# A helical minibinder against hemolysin-coregulated protein

A tryptophan just past the end of a β-strand marks this site on the hemolysin-coregulated protein of Gammaproteobacteria, offering a broad aromatic ring beside a backbone open to hydrogen bonding. A 63-residue minibinder lays two helices across it. Every structure and verdict here reflects a computer model's reading of the interface, and none comes from an experiment.

Target sequence: MFKKTTQPHKEENTMSVYMEYEGIEGNVTMEGYEGQIELQNFSWNVGRGISMITGRTSNREASSPNVGEVCVSKIMDKSTPLLVQESVIGTKGKKVIIHLTRTGGDAEEEYMTYTLHDCLISSYSVSSGENTDTSETLSLSFTGIETAYSESGKDNVKGGQGRFGYSVEKGKKM

Starting binder: DDERILQNSVATLQQVRRALRALRRKGRKSESDEDLMDFLRKSVPMLRRFLRKMGAEFPPDDQ

Co-folded model of the target and the binder:
Amino acid sequence: MFKKTTQPHKEENTMSVYMEYEGIEGNVTMEGYEGQIELQNFSWNVGRGISMITGRTSNREASSPNVGEVCVSKIMDKSTPLLVQESVIGTKGKKVIIHLTRTGGDAEEEYMTYTLHDCLISSYSVSSGENTDTSETLSLSFTGIETAYSESGKDNVKGGQGRFGYSVEKGKKM
Amino acid sequence: DDERILQNSVATLQQVRRALRALRRKGRKSESDEDLMDFLRKSVPMLRRFLRKMGAEFPPDDQ
Repeated sequence: MFKKTTQPHKEENTMSVYMEYEGIEGNVTMEGYEGQIELQNFSWNVGRGISMITGRTSNREASSPNVGEVCVSKIMDKSTPLLVQESVIGTKGKKVIIHLTRTGGDAEEEYMTYTLHDCLISSYSVSSGENTDTSETLSLSFTGIETAYSESGKDNVKGGQGRFGYSVEKGKKM
Repeated sequence: DDERILQNSVATLQQVRRALRALRRKGRKSESDEDLMDFLRKSVPMLRRFLRKMGAEFPPDDQ
């Protein structure tokens, strides 16, 4: 069988991840997230870039750590044609908001948001299995990232205070 | 897919910790290095809280 995650008290609630991509509509019908794009996977990364300096010189330089691109995956839906178009010819950055939610009590609770500023799709790939829907994977490049965490629901005016960001373009906090 | 997202978040937490160690060991730090360190430092408790609330296991931190 396929159980590898061992958790002493696994909750019955499930996590849902929705992406709000400026100007592009998806299939989500959940109240509060209508028209957004449902994601199956989400990650963001921190690492070091190793740059190649010129063609012949084999001199490589490792940069200081930086925030890498956000990677997401989704099942093909009505957002796909515009996302493909954006990935090929998009030159103006868009605002992208990713909402991490779960069912808690009688409504979905938003745990975290990630807001990507001036976002471009740097790569787009498609894969399809014999007995699965078509899956799409996108890498999202951005010049700024903000993250927020709240105790219950979206930005809770009372106590929803964990908002901070970083400008990747300028290398400073936002 | 909850399991993948949680695994990604554990990996990201480890990447953040490695980046913080590297930045701390850097002899001369620019203003942008300090700003990145501030962002990464704030990300650690947020990621840990998220992982704990979702019931994921992660290595004991070496804060």

Each mutant is built on and compared with the template, meaning the best design so far. Residues belong to the binder unless marked as the target's.

## Along the binder's helices

Does swapping aspartate 2 to alanine help or harm predicted binding?

Result: Neither, really, so the template stays. At the start of helix 1, Asp2 rests against target Met15 and hydrogen-bonds to its backbone. Alanine keeps only the packing, suggesting that the bond is dispensable.

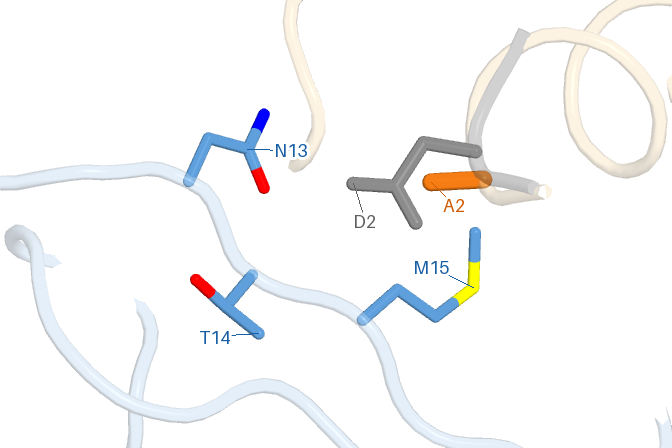
Aspartate 2 (gray) to alanine (orange), with target Asn13, Thr14 and Met15 in blue. Here and below, any dashes link polar atoms that lie close in one sampled model; the text goes by what most predictions agree on, which may be fewer bonds.

Is the binder predicted to be worse than the template after leucine 40 to phenylalanine?

Result: Yes, far worse. Leu40, in helix 2, sits against target Val46, and the mutant cannot be placed reliably. A rigid ring may be too bulky for that space.

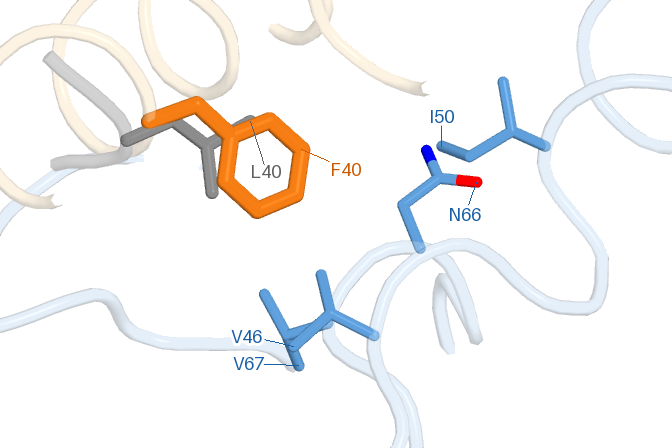
Leucine 40 to phenylalanine, with target Val46, Ile50 and Val67.

Would the serine 32 to asparagine mutant be expected to bind better or worse than the template?

Result: Far worse. Ser32, early in helix 2, touches target Gly171. With asparagine no dependable arrangement emerges, and the old contact does not explain so large a loss.

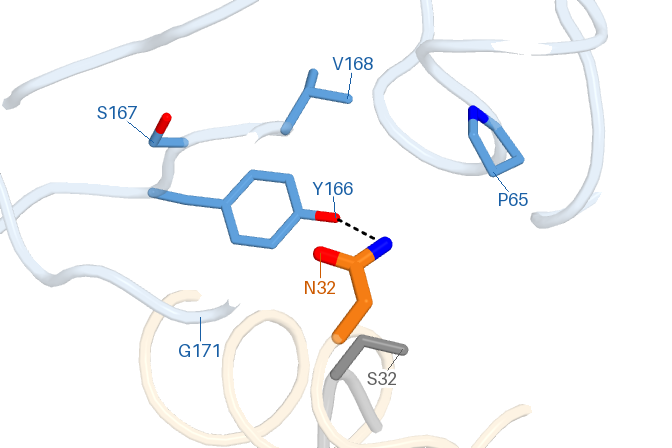
Serine 32 to asparagine, with target Pro65, Tyr166 and Gly171.

Does isoleucine 5 to tyrosine help or harm modelled binding?

Result: It harms it greatly. Ile5, in helix 1, fits against target Met15 and Asn41, while the mutant's position is uncertain. The longer aromatic side chain may crowd those strands.

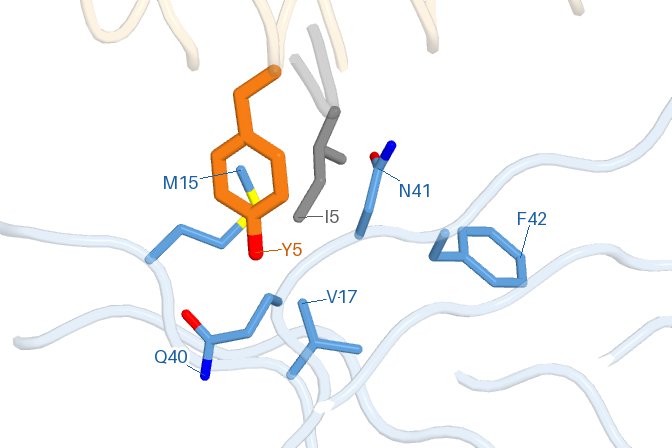
Isoleucine 5 to tyrosine, overlaid on the template's pose, with target Met15, Val17 and Asn41.

Is predicted binding worse after leucine 36 to valine?

Result: Yes, much worse. Leu36, in helix 2, contacts target Pro65 and Tyr166, and the mutant finds no convincing fit. Valine is shorter and less suited to helices, either of which could matter.

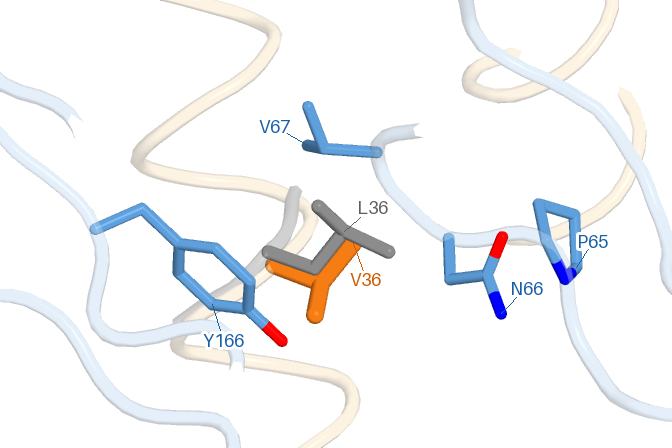
Leucine 36 to valine, overlaid on the template's pose, with target Pro65 and Tyr166.

## The middle of helix 1 and the start of helix 2

Would the threonine 12 to tryptophan mutant be predicted to bind the target better or worse than the template?

Result: Far worse. Thr12, in helix 1, lies against target Trp44 and hydrogen-bonds to its backbone. The mutant has no clear placement, plausibly because tryptophan is much larger and lacks threonine's hydroxyl.

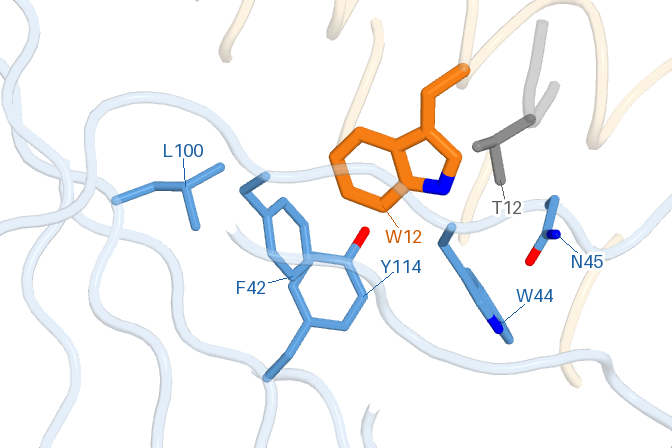
Threonine 12 to tryptophan, with target Phe42, Trp44 and Tyr114.

Do threonine 12 to alanine and aspartate 35 to tyrosine together help or harm predicted binding?

Result: They harm it severely, leaving the complex poorly defined. Alanine cannot make Thr12's side-chain bond to target Trp44. Tyrosine removes a helix 2 carboxylate that lies by target Lys172 and bonds to the backbone of target Lys173. Either swap could be responsible.

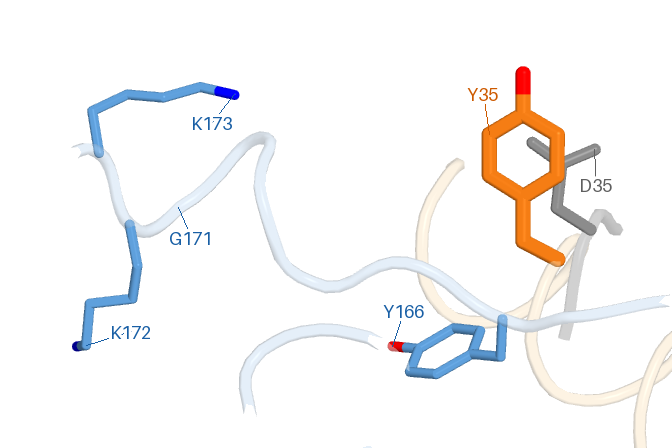
Aspartate 35 to tyrosine, with target Tyr166, Lys172 and Lys173.

Is the binder expected to be worse after aspartate 33 to methionine?

Result: Yes, far worse. Asp33, in helix 2, only grazes target Ser64, yet the mutant cannot be positioned with confidence. The contacts do not explain this.

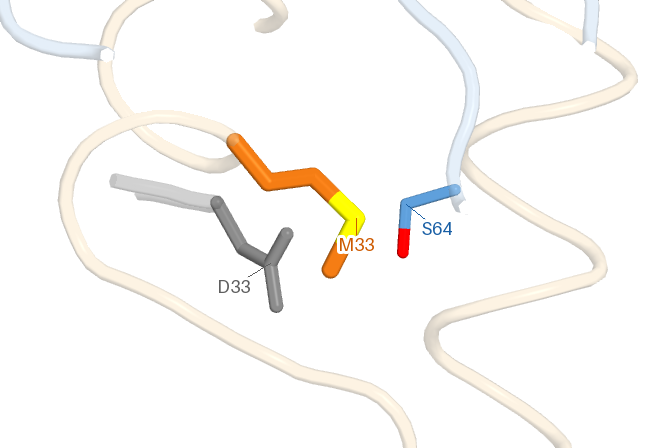
Aspartate 33 to methionine, overlaid on the template's pose, with target Ser64.

Would a mutant with serine 9 to histidine and serine 32 to asparagine be expected to bind better or worse than the template?

Result: Better, and both swaps enter the template. Ser9, in helix 1, has no lasting partner, whereas histidine reaches target Phe42 and hydrogen-bonds to target Tyr114. Position 32 trades its contact with target Gly171 for a hydrogen bond to target Tyr166. Elsewhere, Val16 moves from target Trp44 to target Val46, and Asp35 gains target Tyr166 while losing target Lys172 and its bond to target Lys173.

Since Asn32 alone fares badly, His9 makes the difference in this pairing, perhaps by anchoring helix 1.

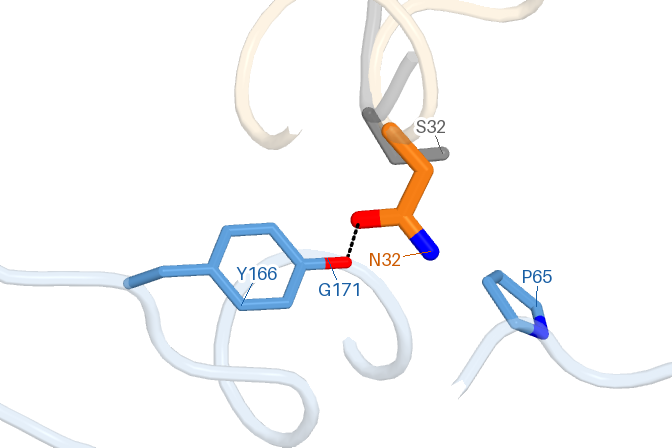
Serine 32 to asparagine, with target Pro65, Tyr166 and Gly171.

Is modelled binding worse after leucine 36 to valine and serine 43 to histidine?

Result: Yes, far worse, with no trustworthy arrangement. In this template Leu36 meets target Ile50, Val67 and Tyr166, while Ser43, further along helix 2, just brushes target Trp44 and Phe164. The loss echoes the earlier valine mutant, though histidine may contribute.

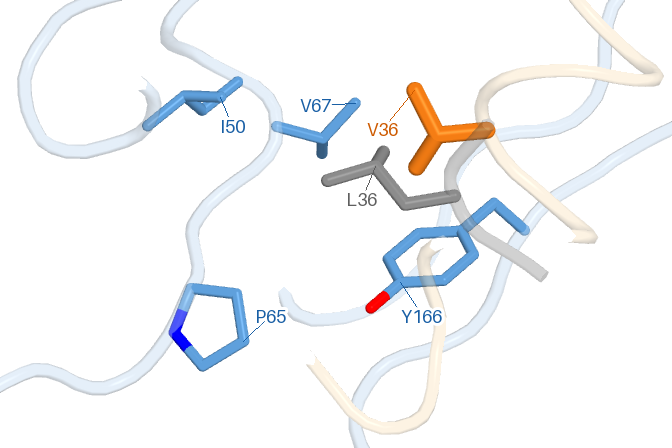
Leucine 36 to valine, overlaid on the template's pose, with target Ile50, Val67 and Tyr166.

Would the asparagine 32 to phenylalanine mutant be predicted to bind better or worse?

Result: Worse than the template. The ring leans on target Pro65 but gives up the hydrogen bond to target Tyr166, apparently a poor trade with His9 present. The salt bridge to target Glu151 also passes from Arg49 to Lys53.

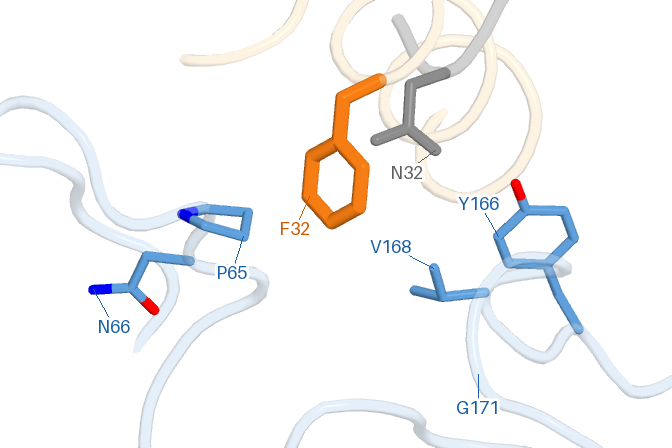
Asparagine 32 to phenylalanine, with target Pro65 and Tyr166.

## Around target Trp44 and Tyr149

Do threonine 12 to methionine and arginine 49 to tyrosine help or harm computed binding?

Result: They harm it greatly. Met12 still touches target Trp44 but loses the backbone bond. Tyr49, late in helix 2, stays against target Tyr149 and Glu151, exchanging the salt bridge to the latter for a hydrogen bond to the backbone of target Ser150. Phe39 also leaves target Val67. The lost polar links may matter, but the swaps' effects cannot be separated.

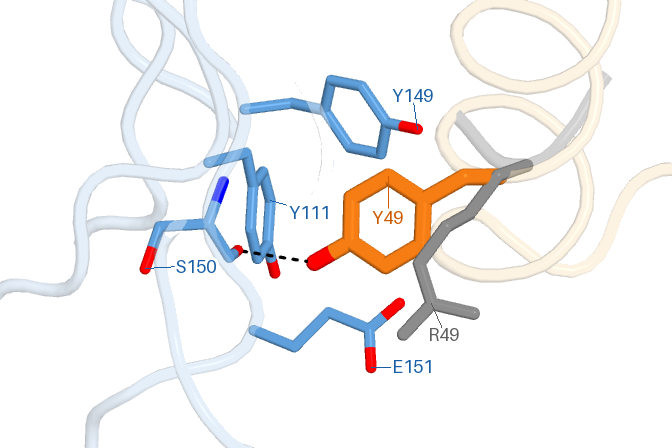
Arginine 49 to tyrosine, with target Tyr149, Ser150 and Glu151.

Is predicted binding worse after threonine 12 to glutamine and asparagine 32 to serine?

Result: Yes, much worse. Gln12 preserves both the packing and the backbone bond at target Trp44, while Ser32 returns to target Gly171 without bonding to target Tyr166. The binder shifts, gaining packing around target Trp44 and Val46, but Asp1, Ile5 and Asn8 lose links to target Gln40, Asn41 and Phe42, respectively. Glutamine's length may displace helix 1, although serine could share the blame.

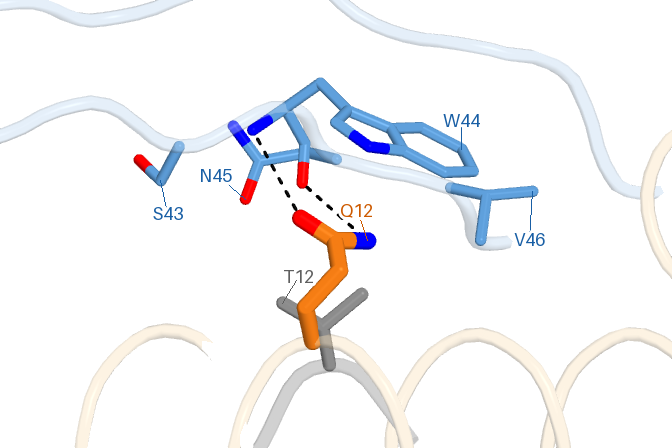
Threonine 12 to glutamine, with target Ser43, Trp44 and Asn45.

Would the valine 16 to tyrosine mutant be expected to bind the target better or worse than the template?

Result: Far worse. Val16, in helix 1, nestles against target Val46, and the mutant settles into no reliable position. There is probably too little room for a phenol ring.

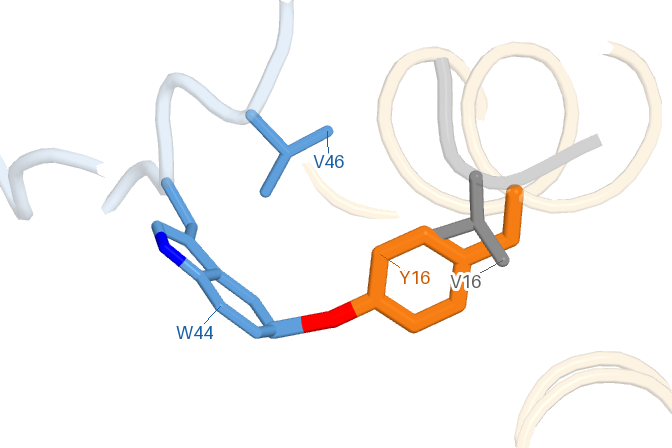
Valine 16 to tyrosine, with target Trp44 and Val46.

Do threonine 12 to isoleucine and arginine 49 to lysine help or harm predicted binding?

Result: They harm it. Isoleucine, branched like threonine, still contacts target Trp44 but has no hydroxyl for its backbone. Lysine keeps the positive charge and the contact with target Tyr149, yet misses target Glu151. Phe50 gains target Tyr149, and Phe39 loses target Val67. Either swap might account for the decline.

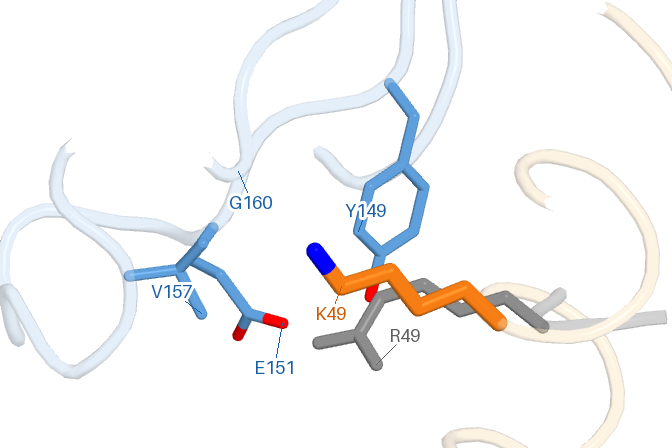
Arginine 49 to lysine, with target Tyr149 and Glu151.

## The target's aromatic patch and the binder's N-terminus

Is modelled binding worse after arginine 4 to histidine and phenylalanine 39 to histidine?

Result: Yes, far worse, and the binder's placement becomes doubtful. Arg4, in helix 1, touches target Asn41, while Phe39, in helix 2, sits among target Trp44, Val67, Ile145, Phe164, Gly165 and Tyr166. Polar histidine probably suits that hydrophobic patch poorly, but neither swap is tested alone.

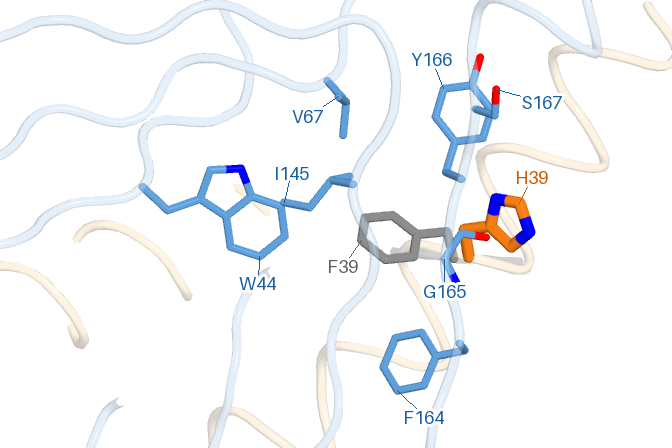
Phenylalanine 39 to histidine, overlaid on the template's pose, with target Trp44, Ile145, Phe164 and Tyr166.

Would the aspartate 2 to alanine mutant be predicted to bind better or worse than the current template?

Result: Better, and the swap is kept. As before, alanine holds on to target Met15 without the backbone bond. Arg18 now meets target Arg48 despite their like charges, while Val16 loses target Val46 and Phe39 loses target Val67. These contacts do not explain the gain, but the outcome shows that a swap's value can depend on its template.

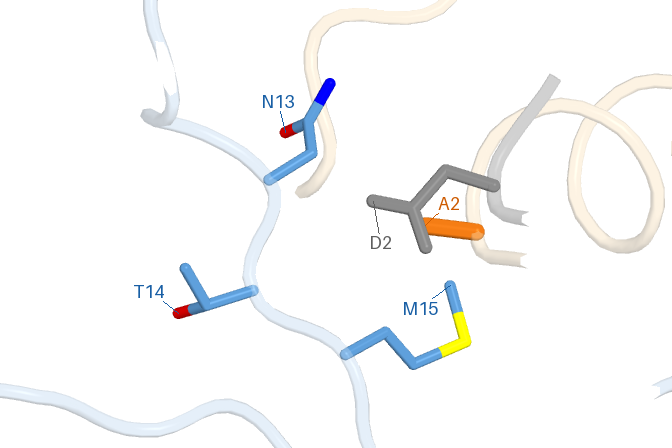
Aspartate 2 to alanine, with target Asn13, Thr14 and Met15.

## The whole interface

The best design carries aspartate 2 to alanine, serine 9 to histidine and serine 32 to asparagine. It is predicted to bind far better than the starting binder, with a confidently modelled interface.

Final binder: DAERILQNHVATLQQVRRALRALRRKGRKSENDEDLMDFLRKSVPMLRRFLRKMGAEFPPDDQ

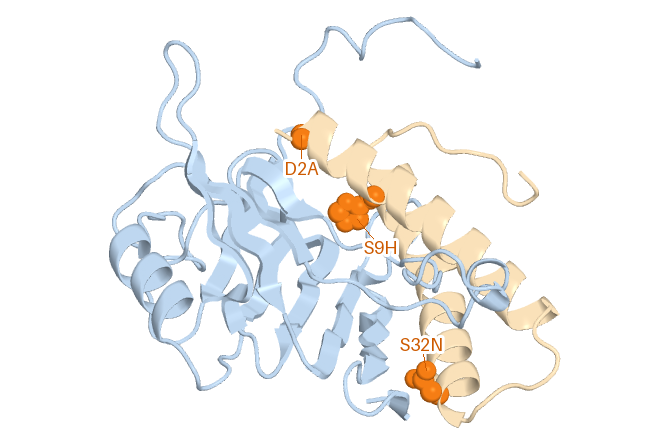
The final complex, with the target pale blue, the binder pale orange and the side chains changed from the start as orange spheres.

Along helix 1, the predictions favor a close fit to the target's strands and the adjoining loop. Asn8, Thr12 and Gln15 offer polar side chains to the backbone of target Phe42, Trp44 and Val46, while His9 reaches target Tyr114. Aliphatic side chains suit positions 5 and 16, and alanine suits position 2 once His9 and Asn32 are present. Every mutant replacing Thr12 fares worse, though most carry another swap.

Along helix 2, the favored designs set hydrophobic Leu36 and Phe39 against the patch around target Tyr166. Met46 and Phe50, never varied, extend that packing to target Met112. Asparagine at position 32 is favored only alongside His9, and arginine at position 49, beside target Glu151, is supported only by paired swaps.

The predictions argue against bulky aromatics at positions 5, 12, 16, 32 and 40, valine at position 36 and, less certainly, a polar ring at position 39. They also favor keeping Asp33 over methionine, however lightly it touches the target.